Reshaping an antibody interface against IbaG

The target was IbaG, a small acid stress protein from Escherichia coli. Its binding site combined helical surfaces with a neighboring stretch of beta sheet, and the binder was an antibody Fv made of heavy-chain (HC) and light-chain (LC) variable domains.

Target sequence: MENNEIQSVLMNALSLQEVHVSGDGSHFQVIAVGELFDGMSRVKKQQTVYGPLMEYIADNRIHAVSIKAYTPAEWARDRKLNGF

Starting Fv: VH: QVQLVESGGGVVRPGRSLRLSCAASGFTFSSYDMNWVRQAPGKGLEWVAYIKYDGSQKYYRDSVKGRFTISRDDSKNTLYLQMNSLRTEDTAVYYCAREVPLRTKGGIFWYTMNVWGLGTTVTVSS VL: DIVMTQSPLSLSVTPGEPASISCRSSQSLLDPYGINFIDWYLQKPGHSPQLLIYLGFSRASGVPDRFSGSGSGTEYTLKISRVEAEDVGVYYCMQNYYDKFTFGQGTKLEIK

Structure prediction before any mutation:
Amino acid sequence: MENNEIQSVLMNALSLQEVHVSGDGSHFQVIAVGELFDGMSRVKKQQTVYGPLMEYIADNRIHAVSIKAYTPAEWARDRKLNGF
Amino acid sequence: QVQLVESGGGVVRPGRSLRLSCAASGFTFSSYDMNWVRQAPGKGLEWVAYIKYDGSQKYYRDSVKGRFTISRDDSKNTLYLQMNSLRTEDTAVYYCAREVPLRTKGGIFWYTMNVWGLGTTVTVSS
Amino acid sequence: DIVMTQSPLSLSVTPGEPASISCRSSQSLLDPYGINFIDWYLQKPGHSPQLLIYLGFSRASGVPDRFSGSGSGTEYTLKISRVEAEDVGVYYCMQNYYDKFTFGQGTKLEIK
Repeated sequence: MENNEIQSVLMNALSLQEVHVSGDGSHFQVIAVGELFDGMSRVKKQQTVYGPLMEYIADNRIHAVSIKAYTPAEWARDRKLNGF
Repeated sequence: QVQLVESGGGVVRPGRSLRLSCAASGFTFSSYDMNWVRQAPGKGLEWVAYIKYDGSQKYYRDSVKGRFTISRDDSKNTLYLQMNSLRTEDTAVYYCAREVPLRTKGGIFWYTMNVWGLGTTVTVSS
Repeated sequence: DIVMTQSPLSLSVTPGEPASISCRSSQSLLDPYGINFIDWYLQKPGHSPQLLIYLGFSRASGVPDRFSGSGSGTEYTLKISRVEAEDVGVYYCMQNYYDKFTFGQGTKLEIK
């Protein structure tokens, strides 16, 4: 599965401001940025992002995915610290 | 070598204050959420407090809320626990713990407390 | 708050024999995608806790395959297929479903 395909799936399924995907075609890192995460528990943030991806995980098009979910305010801090 | 070392424990009377420190080394401290967990003598583990990697979110167990403050200084790679209005029931060994992302069998990564310090002993007695 | 209840609280086992530790949660730890949000820790005498089993019954790095986790919803079990002397200590379950972690009371495992 391609990085842009994952990005499109998430952008179409969720109200996100940004999605950044890196990976090697089977193992991926997802950064999701959205106001919808405000007030969510850590578990709920993870579930919200991997929910739309579950069919691809189940059929092995995604073998592993790590998810970081941010509000835009949180992302502004992390982005500055890591030069992203 | 990833390492966490607590300090600042001691013997104090009820109502007094202590500040615990947790010195981190061998990893990028500013990238990780941190926790304090305590264990009273002869008792089980009890979570105390959480701080997000950027310091923007903090959670406390109800029995310490308003008395304890978790904080971090990323320039010193140090986690803190300020303990005010100490009570005898706060007597415990205090551990700091780093949350790390681990791959699960389902292919997602999840955060868990996989790296723990050695603990520092706090005794509150009259 | 989610209460975690372990049984037994103490266990004495002959080396080479199996051991089983139960953990019950006051609320379900099973999410809509089939993941069970429970971790298991071992605290050896005189040491800090170490992670054994984490979310989805995955073994932590360096944990022998004689350790396994099972269960669903509100009932969970840690099994040791063949107890060894190095397995002595106190075992804790912990729910990792809510932002405020809660531990079971602990189960002390000793060698007979």

All structures and binding changes here came from a computational model and were not measured. Numbering runs sequentially along each chain rather than following an antibody scheme, and residues without an HC or LC label belong to the target.

At the start, HC Gly107 and HC Phe109 in CDR-H3 paired their backbones with that of Val65. HC Glu99 formed a salt bridge with Arg42, while HC Trp110, LC Phe37 and LC Tyr97 gathered around Val43. LC Tyr33 lay along the helix bearing target Tyr50. This Fv was the first lead, and each design was built from the current lead and compared with it.

HC Phe109Glu gave no real change in predicted binding, and the swap was not kept. The phenylalanine had rested against Ala64, Val65 and Ser66. Glutamate stayed against Ser66 but lost the backbone pairing with Val65, gaining a backbone hydrogen bond to target Tyr50. New packing elsewhere, including HC Ile108 against Met54, may have offset the loss.

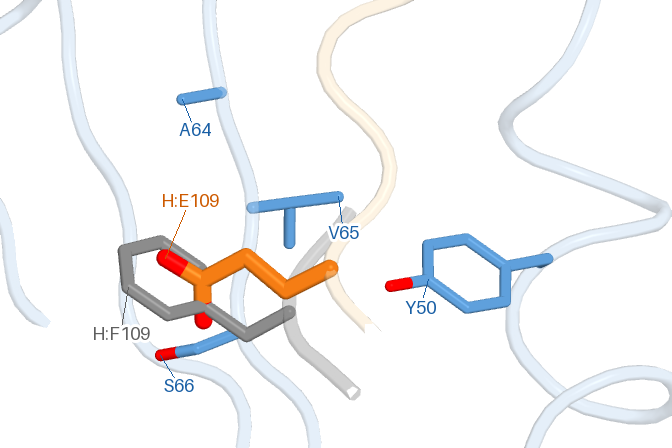
HC Phe109Glu beside target Tyr50, Ala64, Val65 and Ser66, with the old side chain gray, the new one orange and target residues blue. Here and below, any dashes link polar atoms that lie close in one sampled model; a bond that most other predictions lack is treated as absent in the text.

Following HC Asp33Trp + HC Gly106Met + LC Asp31Ile + LC Tyr33Thr, the target was predicted to be bound worse than by the current lead. The Fv took a different pose, with HC Trp33 against Arg42 and HC Met106 against Ala58. In CDR-L1, isoleucine could not reproduce the aspartate's hydrogen bonds to Gln47 and Tyr50, and threonine only grazed Gly51 where tyrosine had covered the helix from Gln47 to Met54. Those losses plausibly outweighed the new packing, although no swap was tested separately.

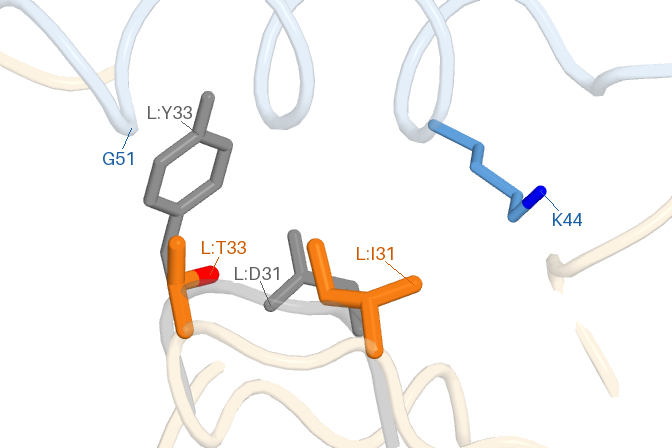
LC Tyr33Thr and LC Asp31Ile near target Lys44 and Gly51, with the earlier binder superimposed on the new pose.

HC Arg103Glu raised predicted binding, and this design became the current lead. The CDR-H3 arginine had hydrogen-bonded to the backbone of His63. Glutamate bonded to both His27 and His63 while preserving the packing against Ala64, and HC Ser56 gained a hydrogen bond to Arg77. Histidines can donate hydrogen bonds and sometimes carry positive charge, so a carboxylate probably suited this patch better than a cation did.

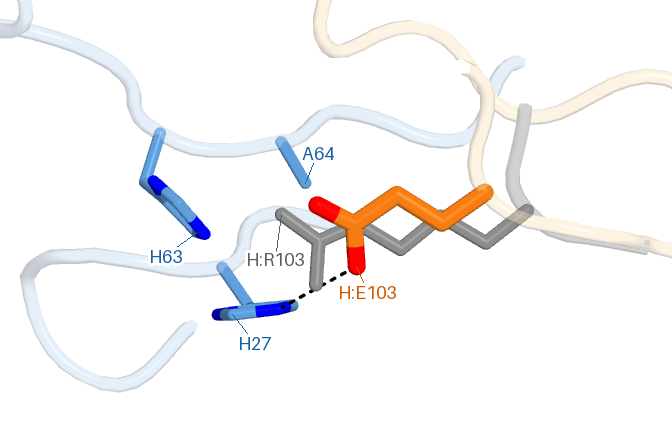
HC Arg103Glu with target His27, His63 and Ala64.

The modelled effect of HC Ile108Val was an impairment. Valine, one carbon shorter, still sat against target Tyr50, so the local contact did not explain the result. The cost may have been indirect: despite some new CDR-H2 contacts, hydrogen bonds from HC Glu103 to His27, HC Ser56 to Arg77 and LC Tyr97 to Gln47 disappeared.

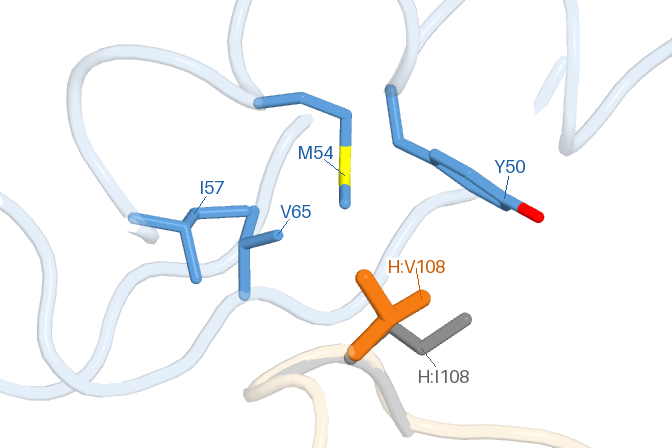
HC Ile108Val among target Tyr50, Met54, Ile57 and Val65.

LC Tyr97Leu gave what was probably a worse binder in the model. In the current lead, this CDR-L3 tyrosine lay against Val43 and hydrogen-bonded to Gln47. Leucine preserved the nonpolar contact but had no hydroxyl for the bond, and LC Phe37 also came away from Val43. New contacts between LC Tyr98 and Arg42 apparently did not make up the difference.

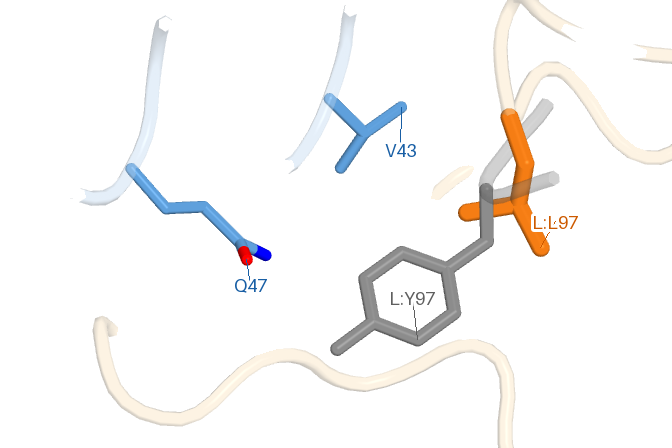
LC Tyr97Leu beside target Val43 and Gln47.

After LC Phe57Ser + LC Tyr97Leu + LC Lys100Pro + LC Phe101His, the target was expected to be bound less well than by the current lead. LC positions 57 and 100 made no lasting contact before or after, and LC position 101 only brushed Arg42. The clearest local loss was at LC Leu97, which lacked the bond to Gln47 and scarcely reached Val43. Proline might also have constrained CDR-L3, but the effects could not be separated.

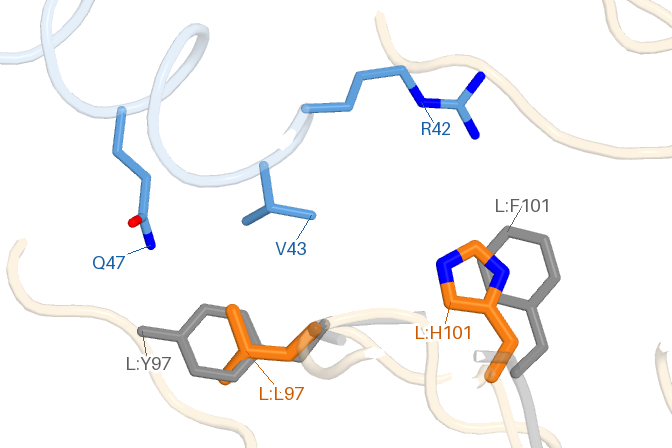
LC Tyr97Leu and LC Phe101His with target Arg42, Val43 and Gln47.

HC Tyr53Asp + HC Gln57Trp + HC Tyr59Asp + HC Glu103Ala lowered computed binding. In CDR-H2, HC Asp53 kept a hydrogen bond to Tyr70 and added a salt bridge to Lys68, while HC Trp57 gained packing against Arg42 as HC position 59 lost it. Alanine at HC position 103 gave up His27, His63 and Ala64 entirely. Given the earlier benefit of glutamate there, its removal was a likely contributor.

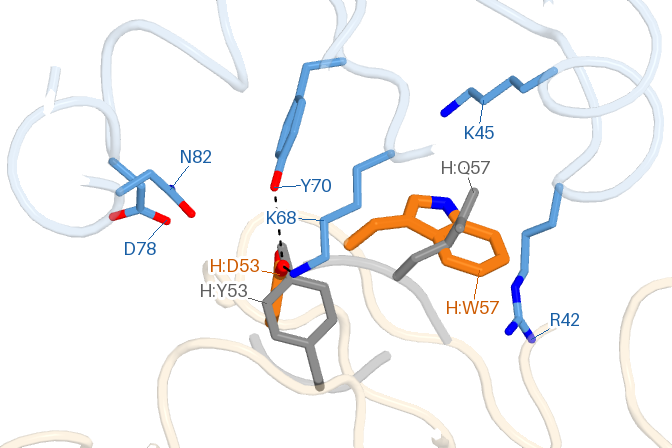
HC Tyr53Asp and HC Gln57Trp amid target residues including Arg42, Lys68 and Tyr70.

For HC Glu99Gln + HC Glu103His + HC Gly107Leu + LC Phe37Ile, the prediction was a large impairment. The pose shifted, and several anchors went together. Neutral HC Gln99 could not form the salt bridge with Arg42, HC His103 left the target histidines, and LC Ile37 did not reach Val43. HC Leu107 found nonpolar contact with Tyr50 and Ile57 but lost the glycine's backbone pairing with Val65, perhaps because that close approach left little room for a side chain.

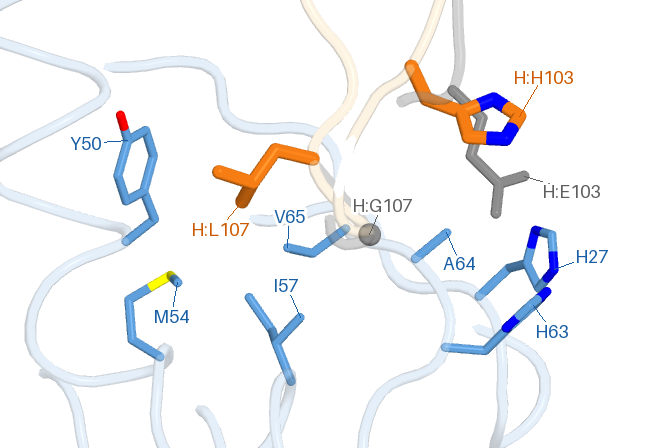
HC Gly107Leu and HC Glu103His with target residues including His27, Tyr50, Ile57, His63 and Val65.

HC Tyr53Asp + HC Asp54Ser + HC Val100Asn + HC Ile108Val produced essentially no change in predicted binding, so the current lead stood. In a shifted pose, HC Asp53 lost the bond to Tyr70, HC Val108 met Gln46 as well as Tyr50, and HC position 100 remained out of contact. Serine at HC position 54 removed a negative charge close to Asp78. Relief of that repulsion may have balanced the losses, which included the bond from HC Glu103 to His27.

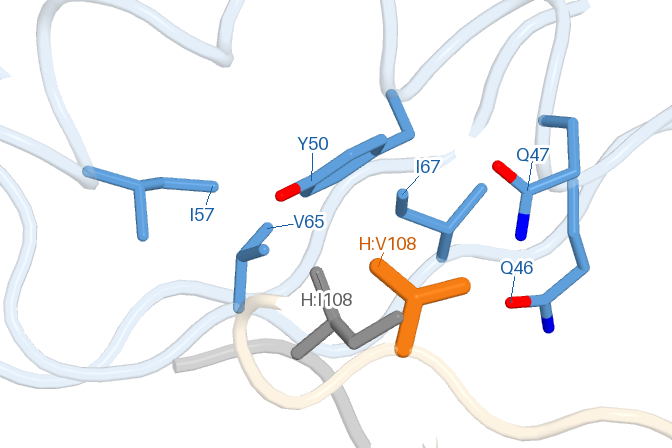
HC Ile108Val with target residues including Gln46, Tyr50 and Val65.

With HC Ile108Tyr, the target was predicted to be held more weakly than by the current lead. The aromatic ring met target Tyr50 as isoleucine had, but HC Glu103 lost its contacts with His27 and Ala64. Since both a smaller and a larger residue had fared worse as single swaps, isoleucine may have been the best of these shapes for seating the surrounding loop.

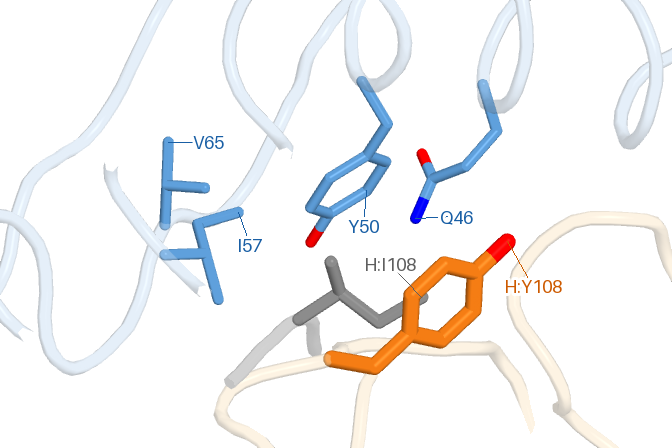
HC Ile108Tyr near target Gln46, Tyr50, Ile57 and Val65.

LC Asp99Thr sharply lowered predicted binding. The CDR-L3 aspartate had made only glancing contact with Ser41 and Arg42 in the current lead, yet with threonine the Fv could no longer be placed reliably on the target. Such light contacts did not account for so large an effect. The negative charge near Arg42, or the aspartate's influence on loop shape, may have mattered.

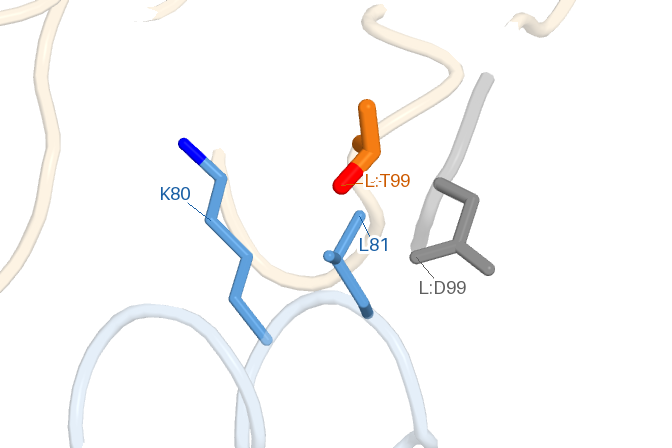
LC Asp99Thr with target Lys80 and Leu81, the earlier binder overlaid on the new pose.

The computed result of HC Ile108Trp + HC Trp110Ile + LC Phe37Leu + LC Asp99Thr was a severe impairment. The swaps replaced side chains that had rested against Tyr50, Gln46 and Val43, and the resulting pose was too uncertain for new contacts to be read. Because LC Asp99Thr had been very damaging alone, this design revealed little about its companions.

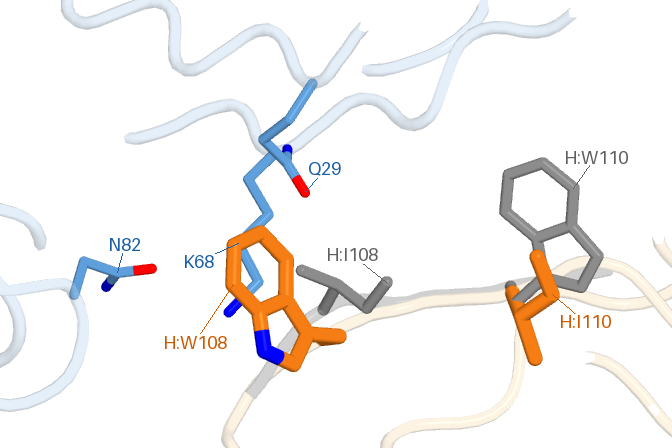
HC Ile108Trp and HC Trp110Ile with target Gln29, Lys68 and Asn82, the earlier binder superimposed on the new pose.

HC Tyr50Asp + HC Tyr53Gly + HC Asp54Asn + HC Gly107Thr made a far worse predicted binder, again without a dependable pose. The CDR-H2 tyrosines had supplied packing against Arg42 and a hydrogen bond to Tyr70, and the glycine had paired with Val65. Removing both rings while putting a branched side chain beside the target strand may have disturbed too much of the interface at once.

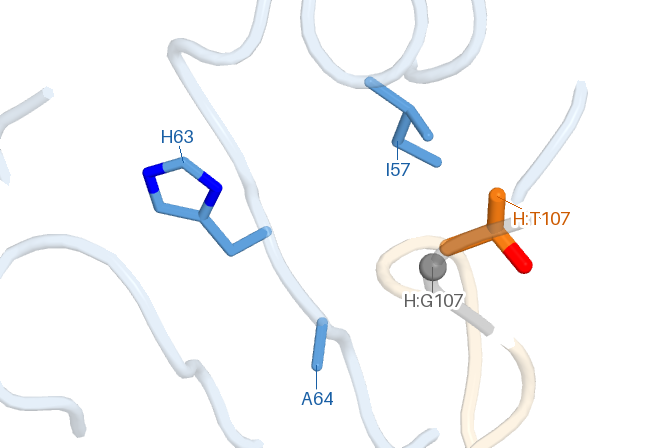
HC Gly107Thr near target Ile57, His63 and Ala64.

Following HC Gly106Gln + LC Tyr97Leu + LC Tyr98Asp + LC Phe101His, the target was predicted to be bound better, and all four swaps passed into the current lead. None made a firm contact: HC Gln106 skimmed Ile57, LC His101 skimmed Arg42, LC Asp98 stayed clear of the target, and LC Leu97 gave up the tyrosine's hold on Val43 and Gln47. The gains appeared nearby, where LC Asp99 formed a salt bridge with Arg42 and HC Trp110 reached target Tyr50. The loops may have settled to favor those contacts. LC Tyr97Leu and LC Phe101His had also appeared in a poorer design, so neither could be assumed helpful alone.

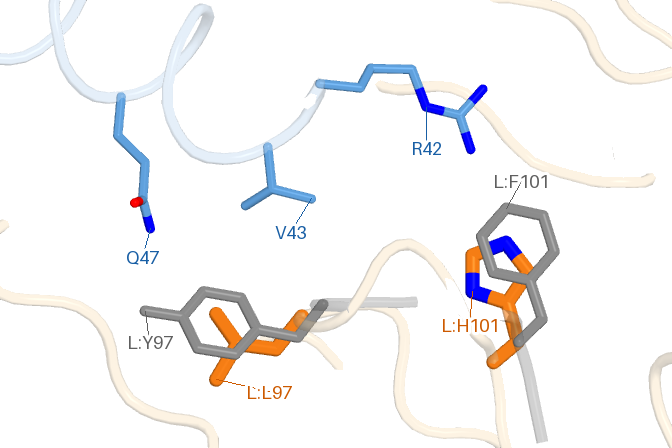
LC Tyr97Leu and LC Phe101His beside target Arg42, Val43 and Gln47.

HC Tyr53Ser + HC Gln57Glu + HC Phe109Asp + LC Tyr33Asn reduced modelled binding. HC Asp109 retained the pairing with Val65 and added a hydrogen bond to Ser66, while HC Glu57 gained a salt bridge to Lys45 but approached the like-charged Glu74. HC Ser53 lost the bond that tyrosine had been making to Asp78, and LC Asn33 kept Tyr50 and Met54 but no longer covered Gln47 or Gly51. The new polar contacts seemingly did not repay the loss of the aromatic side chains.

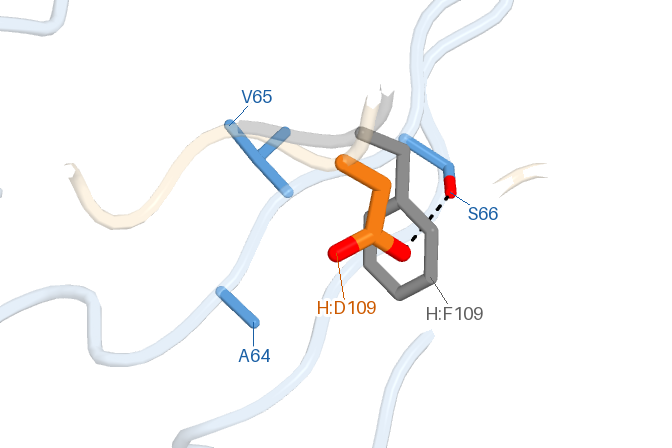
HC Phe109Asp alongside target Ala64, Val65 and Ser66.

For HC Tyr50Gln + HC Trp110Tyr + HC Tyr111Glu + LC Ile35Met, the expected effect was a large impairment. In the current lead, HC Tyr50 had pressed against Arg42 with HC Tyr111 just in reach of it, HC Trp110 had spanned Val43, Gln46 and target Tyr50, and LC Ile35 had met that same tyrosine. No trustworthy pose emerged afterward, so disruption of this packing remained an inference.

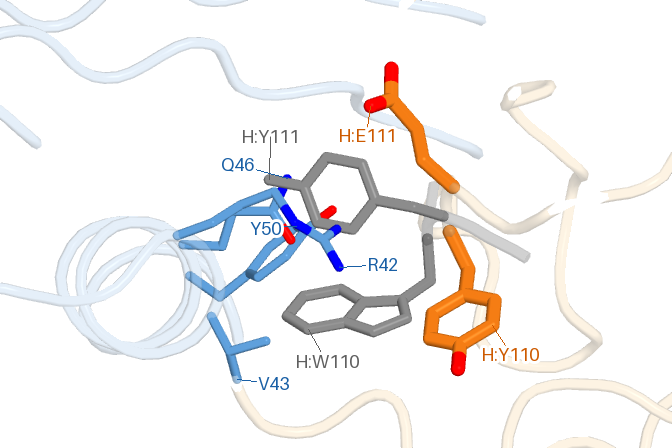
HC Trp110Tyr and HC Tyr111Glu with target Arg42, Val43, Gln46 and Tyr50.

HC Asp54Ser + HC Gln57Glu + HC Pro101Glu + LC Ala60Phe gave a better predicted binder, which became the current lead. HC Ser54 removed the like charge beside Asp78, and HC Glu101 hydrogen-bonded to Ser66 where proline had made no stable contact. HC Lys52 gained a salt bridge with Asp78, and HC Tyr53 engaged Leu81 and Asn82. LC Phe60 stayed off the target and HC Glu57 sat near the acidic Glu74, so charge relief and the Ser66 bond were the likelier causes, although neither was isolated.

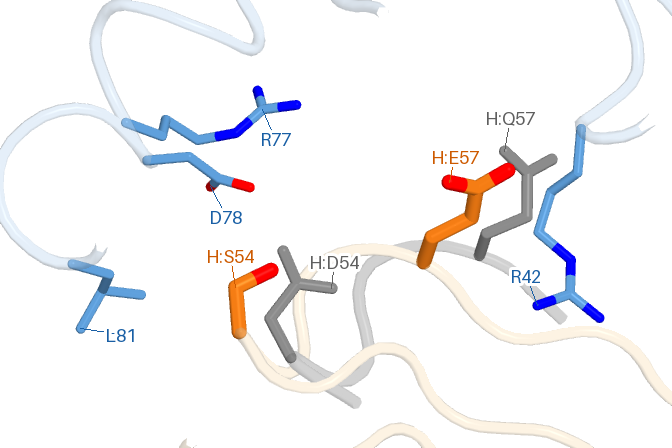
HC Asp54Ser and HC Gln57Glu with target Arg42, Arg77, Asp78 and Leu81.

This design was the best overall and was predicted to bind far better than the starting Fv. It carried HC Asp54Ser + HC Gln57Glu + HC Pro101Glu + HC Arg103Glu + HC Gly106Gln + LC Ala60Phe + LC Tyr97Leu + LC Tyr98Asp + LC Phe101His.

Final Fv: VH: QVQLVESGGGVVRPGRSLRLSCAASGFTFSSYDMNWVRQAPGKGLEWVAYIKYSGSEKYYRDSVKGRFTISRDDSKNTLYLQMNSLRTEDTAVYYCAREVELETKQGIFWYTMNVWGLGTTVTVSS VL: DIVMTQSPLSLSVTPGEPASISCRSSQSLLDPYGINFIDWYLQKPGHSPQLLIYLGFSRFSGVPDRFSGSGSGTEYTLKISRVEAEDVGVYYCMQNLDDKHTFGQGTKLEIK

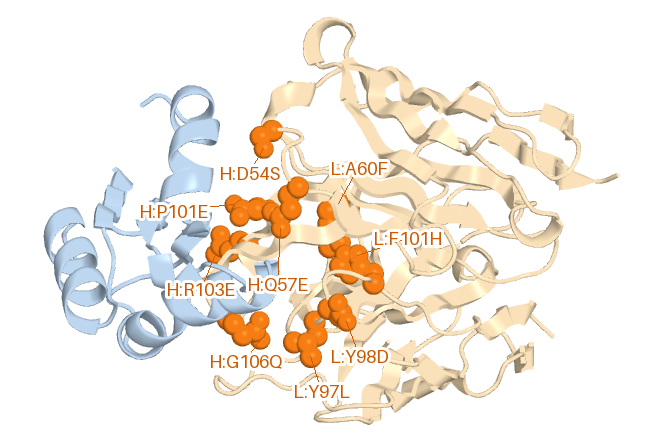
The whole final complex, with the target pale blue, the binder pale orange and side chains that differ from the start shown as orange spheres.

Taken together, the predictions favored a binder that surrounded Arg42 with acidic side chains (HC Asp33, HC Glu99 and LC Asp99) and aromatic rings (HC Tyr50 and HC Tyr111). Along the helix from Val43 to Met54, they favored nonpolar and aromatic packing from HC Ile108, HC Trp110, LC Tyr33, LC Ile35 and LC Phe37, with LC Asp31 supplying hydrogen bonds. At the sheet, the preferred arrangement paired the backbones of HC Gly107 and HC Phe109 with Val65, placed HC Glu103 by His27 and His63, and set HC Glu101 by Ser66. Near Asp78, it used HC Lys52 and HC Tyr53 with a neutral residue at HC position 54.

The single swaps argued most clearly against threonine in place of LC Asp99, arginine at HC position 103, and valine or tyrosine in place of HC Ile108. With less certainty about individual residues, the predictions also disfavored adding a side chain at HC Gly107 or stripping several aromatic contacts at once.